# Mutations at the interface between a minibinder and YoeB

The target was YoeB, a bacterial mRNA interferase that acts as the toxin of a toxin–antitoxin system.

Target sequence: MPNGIPVKPLRKDLEVFLSKRGLKQKWVKAKNIFESDLRHPSLHTELLEPRWRGIYSFRLDKTYRALFFITDGKAEVFQITNHYR

Starting sequence of the 94-residue minibinder: PSKKNMNKEELEKEVDELIELLRELVEARKKDPFSDESMELMEKVYDKVAEIPLSDEKFKLFHEAFRKVMTTGAEEGRKAVKKFAKEIKELLKQ

Backbone model:
Amino acid sequence: MPNGIPVKPLRKDLEVFLSKRGLKQKWVKAKNIFESDLRHPSLHTELLEPRWRGIYSFRLDKTYRALFFITDGKAEVFQITNHYR
Amino acid sequence: PSKKNMNKEELEKEVDELIELLRELVEARKKDPFSDESMELMEKVYDKVAEIPLSDEKFKLFHEAFRKVMTTGAEEGRKAVKKFAKEIKELLKQ
């Protein structure tokens, strides 16, 4: 069983978003867990509905989630948000 | 009728509309990728593509462009939409 997959470097605007909200440490922790074990219970990794969009998420904390695509075995985060439904 | 009942002219028109929505999404994200407008345009793109009976090959081209739009800056996003437009229209001629 694969344990985790690599996460591509974040875009600069996402790095700024994390800094402005004091989320950098939470991001580093969640990313390292994800790369080691993407099914780790603290992450709540899931494929969002509708599934054909190919959008996954994992949690940074109780409020924020990272949204990402999986491409060529790597996670590419495109959004970090607290307004997930 | 099935999703394959759309004729070639209708399909090309729907694909042109999808391309325009992708262009709008690129520009909205340039302005503010975290805005309600950007998220709503993302939803509109998905709603539109769901209405078009694309083959798996054509859908794959769309999704590659969409991923670039969502993951890269405006210049790279514009390039991805232009590439998608060229490639999908080439496939539609077959």

The site on YoeB included the aromatic side chains of Trp52, on a helix, and Phe69 and Phe78, on strands. It also took in a patch formed by Asp13, Leu14, Phe17 and Gln79, and the positive charges of Arg11 and Arg53. All structures and effects on binding described here were computed rather than measured. Each candidate was made from, and compared with, the best design so far, termed the parent.

## Phe34→Tyr

Phe34, in a binder loop, lay against target Asp13, Leu14, Phe17 and Gln79. Mutation to tyrosine was predicted to weaken affinity greatly. The candidate could not be placed reliably on the target. The added hydroxyl may have been costly to bury without a hydrogen-bonding partner.

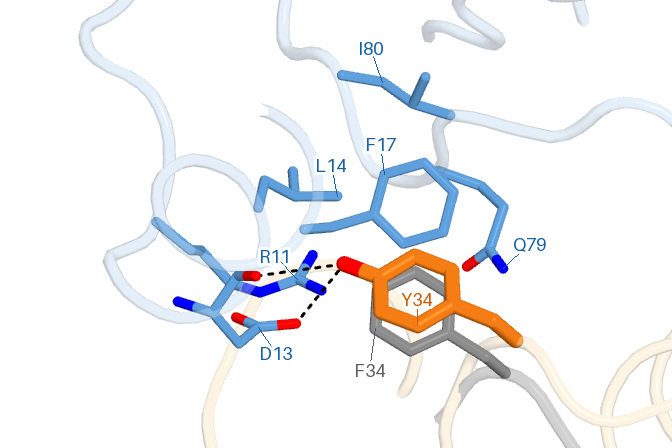
Phe34→Tyr, with the old side chain in gray, the new one in orange and target residues, including Asp13, Leu14, Phe17 and Gln79, in blue. Throughout, dashed lines are the polar contacts of just the one model drawn; some don't hold up in repeat predictions, and the text doesn't count them.

## Pro33→His

The neighboring loop residue, Pro33, only grazed target Arg11, Asp13 and Gln79. When histidine was examined here, the prediction was sharply reduced binding. No dependable model of the complex emerged. Proline restricts the backbone, so its loss may have loosened the loop that presents binder Phe34.

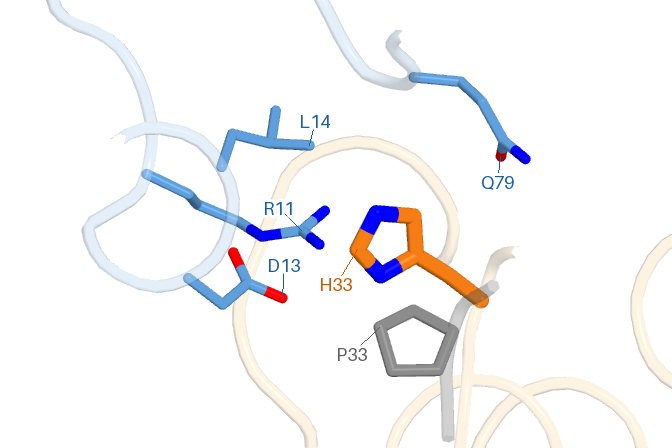
Pro33→His, with target Arg11, Asp13, Leu14 and Gln79.

## Arg29→Lys

Arg29, in binder helix 1, sat near the like charge of target Arg11. The lysine variant's predicted affinity sank below that of the parent. Its binding geometry was uncertain. Because lysine keeps the charge, the reach or hydrogen-bonding capacity of arginine may have mattered.

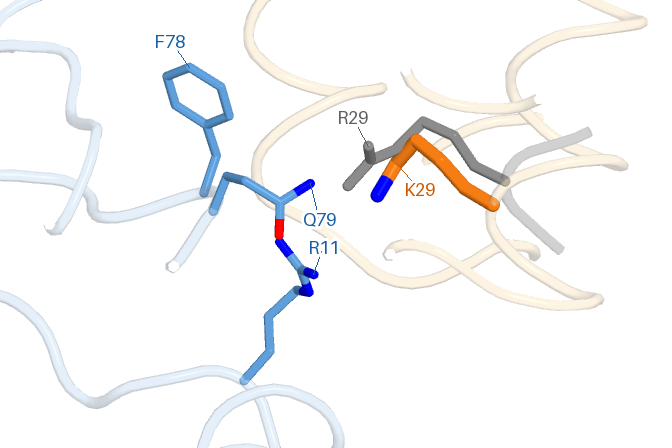
Arg29→Lys, with target Arg11, Phe78 and Gln79.

## Arg67→Phe

Phenylalanine replaced Arg67, which rested on target Phe69 from binder helix 3. The computed outcome was a decline in binding. The new ring touched target Phe69 and Glu76, but binder His63 lost its hydrogen bond to the backbone of target Arg53. That loss, or the removal of a positive charge near Glu76, could account for the decline.

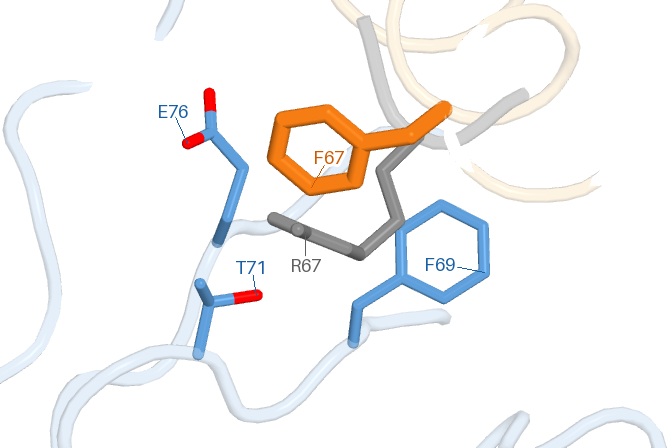
Arg67→Phe, with target Phe69, Thr71 and Glu76.

## Glu43→Asn + Pro53→Ala

Glu43, in binder helix 2, formed a salt bridge with target Arg53, whereas binder Pro53, in a loop, had no lasting target contact. The double mutant looked like neither a better nor a worse binder in the predictions, and it was not retained. Asn43 lay against target Arg85 and hydrogen-bonded to it, while Ala53 stayed out of the interface. The new polar contact may have offset the lost salt bridge, although neither mutation was tested alone.

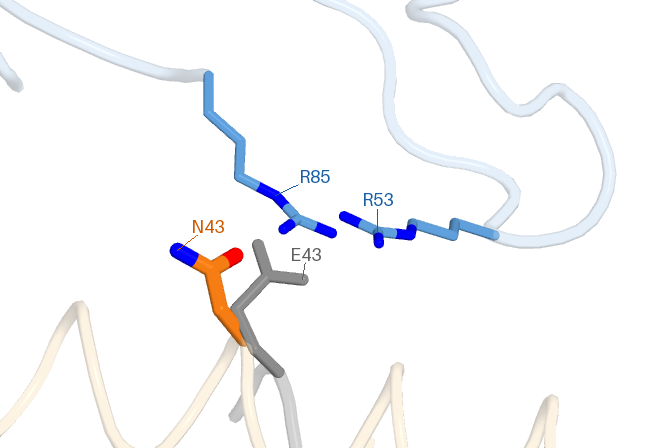
Glu43→Asn, with target Arg53 and Arg85.

## Met42→Leu

Met42, in binder helix 2, made only marginal contact with target Phe78. The modelled effect of leucine was to reduce binding. The complex was too uncertain for its contacts to explain why. Possibly the branched side chain fitted less well than flexible methionine.

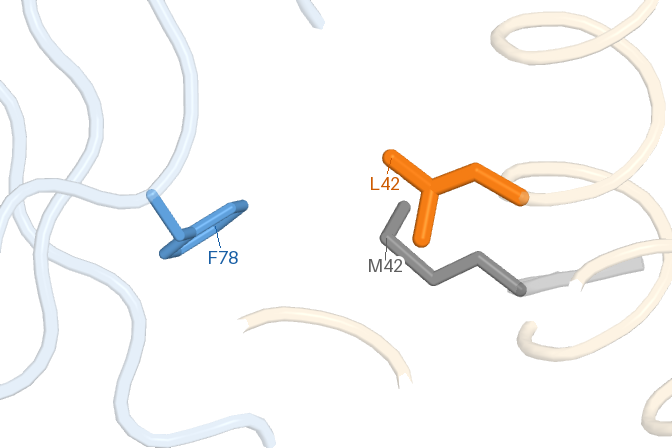
Met42→Leu, with target Phe78.

## Val49→Arg

Val49, also in helix 2, packed against target Trp52. Arginine was predicted to leave affinity about as it was, and the parent was kept. Arg49 still touched Trp52, suggesting that the aliphatic part of its side chain could stand in for valine.

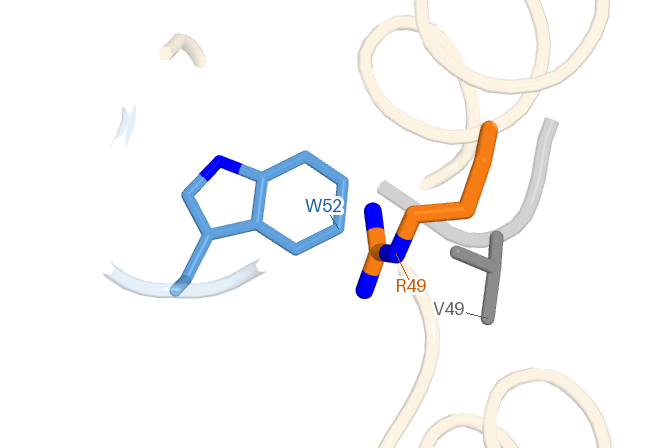
Val49→Arg, with target Trp52.

## Phe66→Trp

Phe66, in binder helix 3, met the ring of target Phe69. For tryptophan, the calculations indicated much weaker binding. They gave no trustworthy bound arrangement, perhaps because the larger indole did not fit the space occupied by phenylalanine.

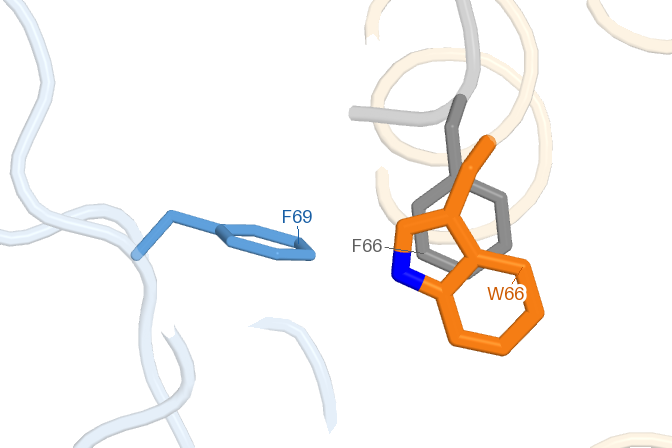
Phe66→Trp, with target Phe69.

## Thr72→Gly

Thr72, in the loop after binder helix 3, made no persistent contact with the target. The glycine variant's predicted affinity rose above that of the starting design, and it became the parent. Gly72 brushed target Arg11, and binder Arg29 gained a hydrogen bond to the backbone of target Phe78. A smaller, more flexible residue may have let nearby parts of the binder settle against the target.

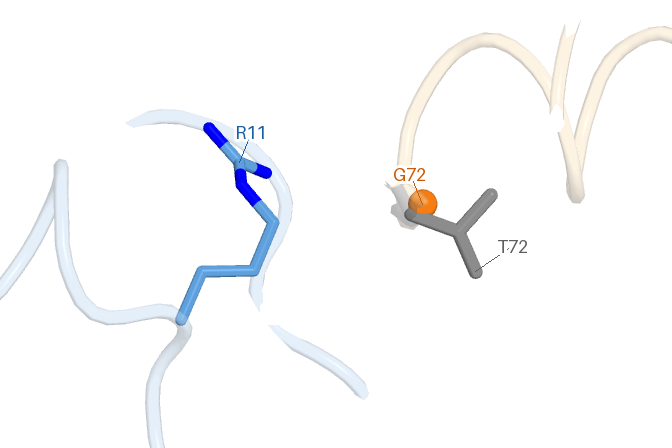
Thr72→Gly, with target Arg11.

## Ala50→Gln

Glutamine was introduced at Ala50, which abutted target Trp52 from binder helix 2. The predicted result was a drop in binding. Gln50 still touched Trp52, so the longer, polar side chain may simply have suited the indole less well than a methyl group did.

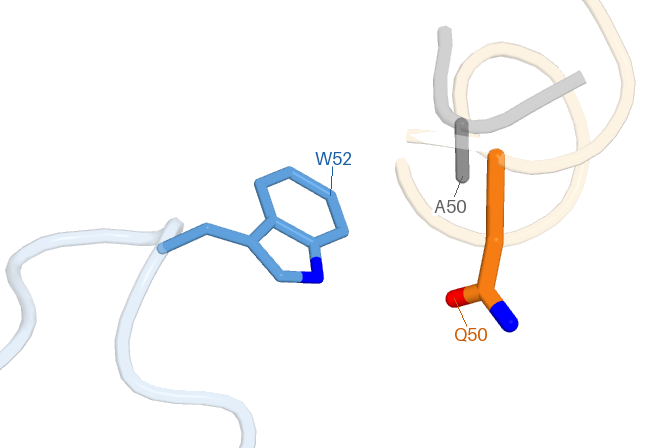
Ala50→Gln, with target Trp52.

## Arg29→Thr + Phe59→Val

Binder Arg29 lay near target Arg11 and hydrogen-bonded to the backbone of target Phe78, while Phe59, in binder helix 3, leaned on target Trp52. In the modelling, this candidate looked like a far worse binder than the parent. Its position on the target could not be established. Shortening both side chains plausibly removed a hydrogen bond and aromatic packing together, but their shares could not be separated.

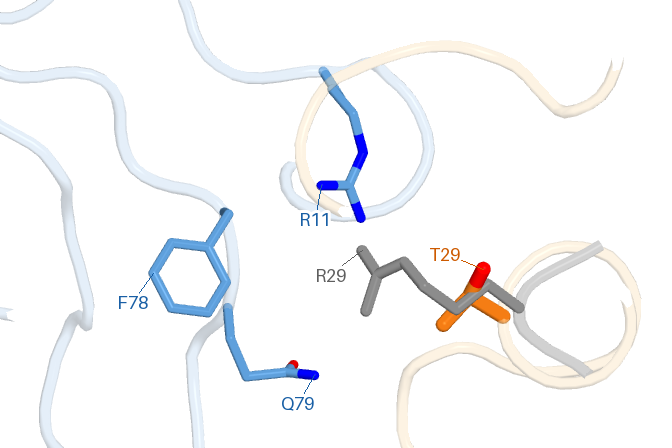
Arg29→Thr, with target Arg11, Phe78 and Gln79.

## Asp36→Gln

Asp36, in binder helix 2, had no stable contact with the target. Relative to the parent, glutamine reduced predicted binding. It made no stable contact either, so the contacts did not explain the result.

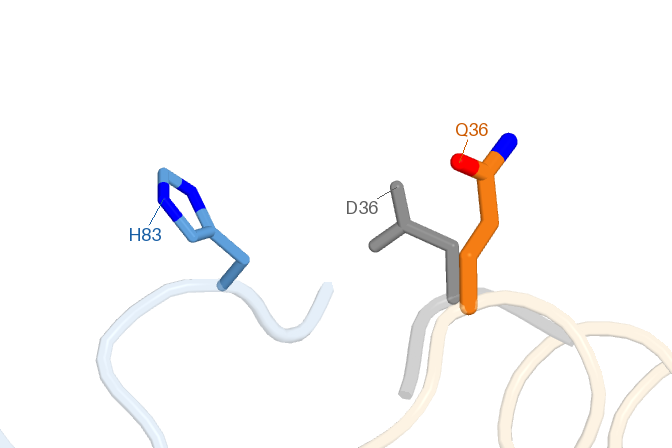
Asp36→Gln, with target His83.

## Ala50→Lys

The methyl group of binder Ala50, beside target Trp52, was exchanged for the long, charged side chain of lysine. This mutation was expected to weaken affinity. Lys50 held no consistent target contact, suggesting that it turned toward solvent and gave up the packing that alanine supplied.

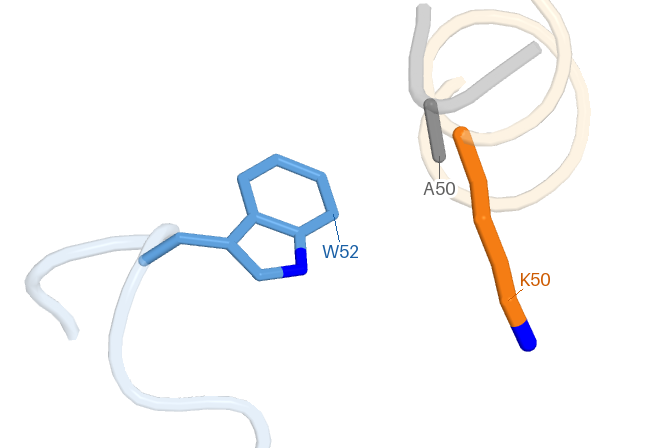
Ala50→Lys, with target Trp52.

## Arg29→Val + Phe34→Pro

In the parent, Arg29 bonded to the backbone of target Phe78, and Phe34 covered target Asp13, Leu14, Phe17 and Gln79. The prediction for the pair of mutations was reduced binding. Val29 no longer engaged the target, Pro34 kept the patch except for Asp13, and the backbone of binder Pro33 lost a hydrogen bond to target Gln79. Any of these losses could have contributed.

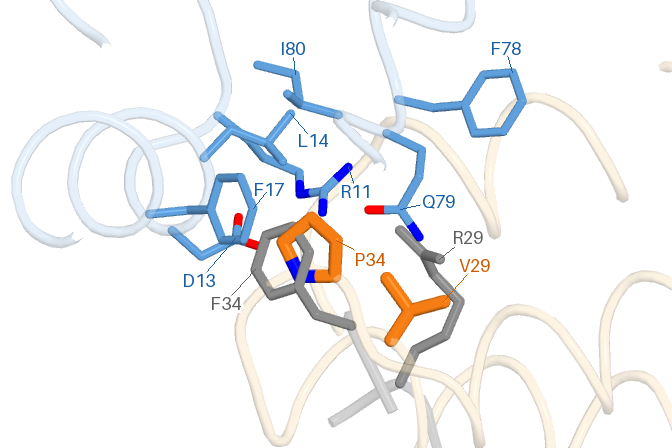
Arg29→Val + Phe34→Pro, with target Arg11, Asp13, Leu14, Phe17, Phe78 and Gln79.

## Phe34→Trp + Glu90→Lys

Binder Phe34 occupied the patch around target Leu14 and Phe17, whereas Glu90, in binder helix 4, had no regular target contact. This variant's computed affinity rose far above the parent's, and both mutations were carried forward with Gly72. Trp34 kept the packing partners of phenylalanine and added a hydrogen bond to the backbone of target Ile80, while Lys90 remained outside the interface.

An indole combines a broad nonpolar face with an NH donor, which points differently from a tyrosine hydroxyl. Trp34 was therefore the likelier source of the gain, but no candidate isolated it from Lys90.

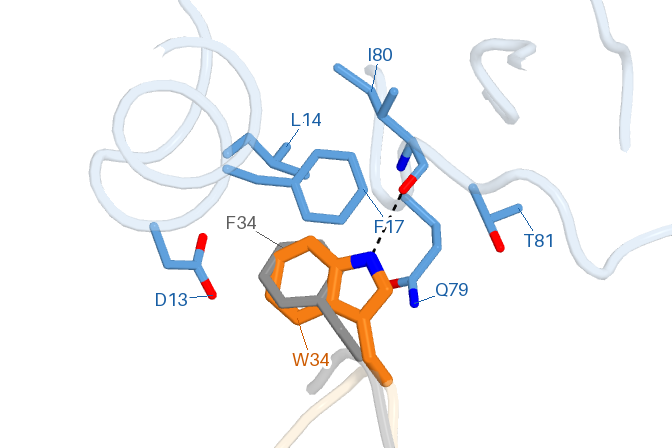
Phe34→Trp, with target Asp13, Leu14, Phe17, Gln79 and Ile80.

## Ala50→Asp

Aspartate took the place of binder Ala50, which contacted target Trp52. The modelled outcome was a steep decline in binding. Asp50 remained against Trp52, where its carboxylate was probably costly to desolvate. Aspartate also supports helices poorly. Together with the glutamine and lysine results, this suggested a preference for a small nonpolar residue.

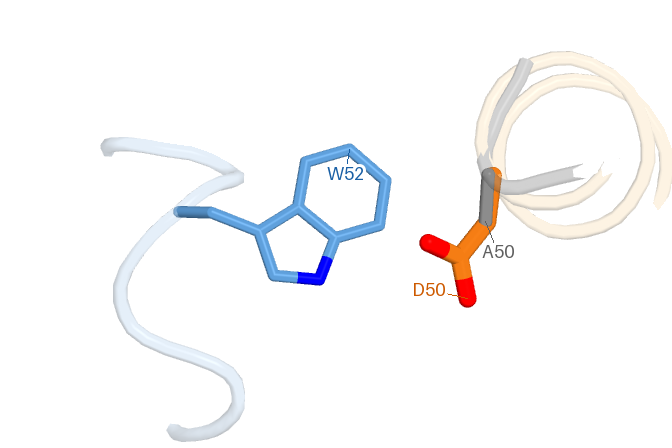
Ala50→Asp, with target Trp52.

## Phe59→Glu + His63→Gln

In binder helix 3, Phe59 lay on target Trp52, while His63 touched target Phe69 and hydrogen-bonded to the backbone of target Arg53. As modelled, the candidate looked like a much poorer binder than the parent. Glu59 made no sustained contact, Gln63 only skimmed Trp52 and Arg53, and binder Ala50 also came away from Trp52. The two mutations together appeared to undo much of the packing around this tryptophan.

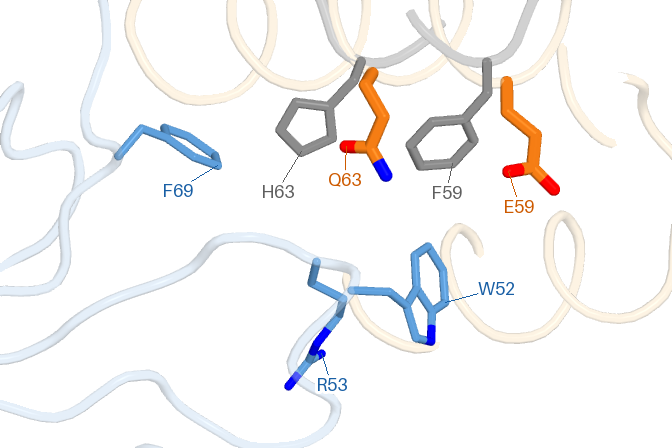
Phe59→Glu + His63→Gln, with target Trp52, Arg53 and Phe69.

## Tyr46→Leu

Tyr46, in binder helix 2, contacted target Trp52, Arg53 and Ile55 and hydrogen-bonded to the Arg53 backbone. The predicted effect of leucine was to improve binding, and the mutation was kept. Leu46 still packed against Trp52 and Arg53 but lacked the Ile55 contact and the hydrogen bond, so the contacts alone did not explain the gain. A compact, helix-favoring side chain may have fitted with less strain.

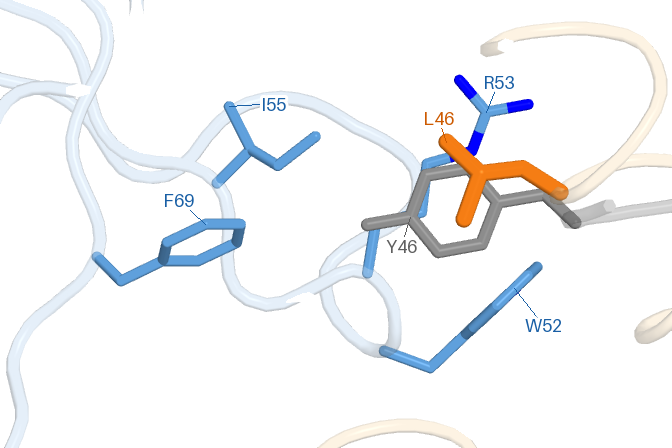
Tyr46→Leu, with target Trp52, Arg53, Ile55 and Phe69.

## Phe34→Trp + Tyr46→Leu + Thr72→Gly + Glu90→Lys

The best design overall carried these four mutations and was predicted to bind far better than the starting design, with a well-defined modelled interface.

Final sequence: PSKKNMNKEELEKEVDELIELLRELVEARKKDPWSDESMELMEKVLDKVAEIPLSDEKFKLFHEAFRKVMTGGAEEGRKAVKKFAKEIKKLLKQ

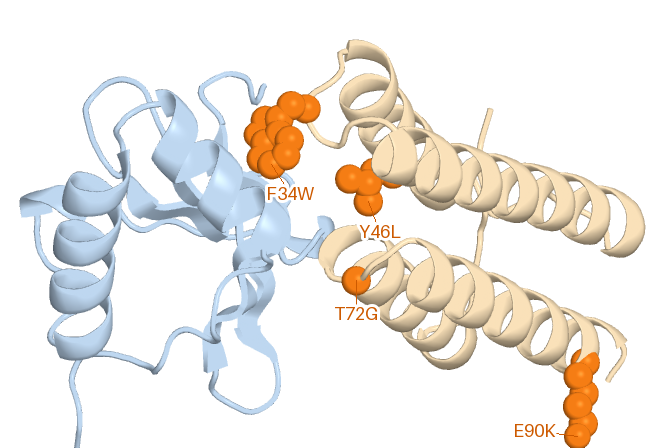
The final complex, with the target in pale blue, the binder in pale orange and the side chains that differ from the start as orange spheres.

## What the predictions favored against YoeB

The predictions favored nonpolar packing around target Trp52, supplied by binder Leu46, Val49, Ala50 and Phe59. Leucine was preferred to tyrosine at position 46, and position 49 tolerated arginine. Position 50 did best as alanine, with glutamine, lysine and especially aspartate disfavored. Both candidates that replaced Phe59 fared far worse, although each carried a second mutation.

At the patch around target Leu14 and Phe17, the favored loop held Pro33 and Trp34, an aromatic residue able to hydrogen-bond to the target backbone, though tested only alongside Lys90. Histidine at position 33 and tyrosine at position 34 were strongly disfavored.

Target Phe69 was covered by binder His63, Phe66, Arg67, Met70 and Thr71. Here the predictions argued against enlarging Phe66 to tryptophan or exchanging Arg67 for phenylalanine, and favored glycine at position 72 in the following loop.

Polar contacts completed the final model. Binder Arg29 and His63 bonded to the target backbone, Glu43 and Asp47 formed salt bridges with target Arg53, and Glu43 also paired with target Arg85. The predictions supported keeping Arg29 despite the nearby positive charge, and keeping Met42, which ultimately joined binder Met39 against target Tyr84. Even conservative substitutions at positions 29 and 42 lowered predicted binding.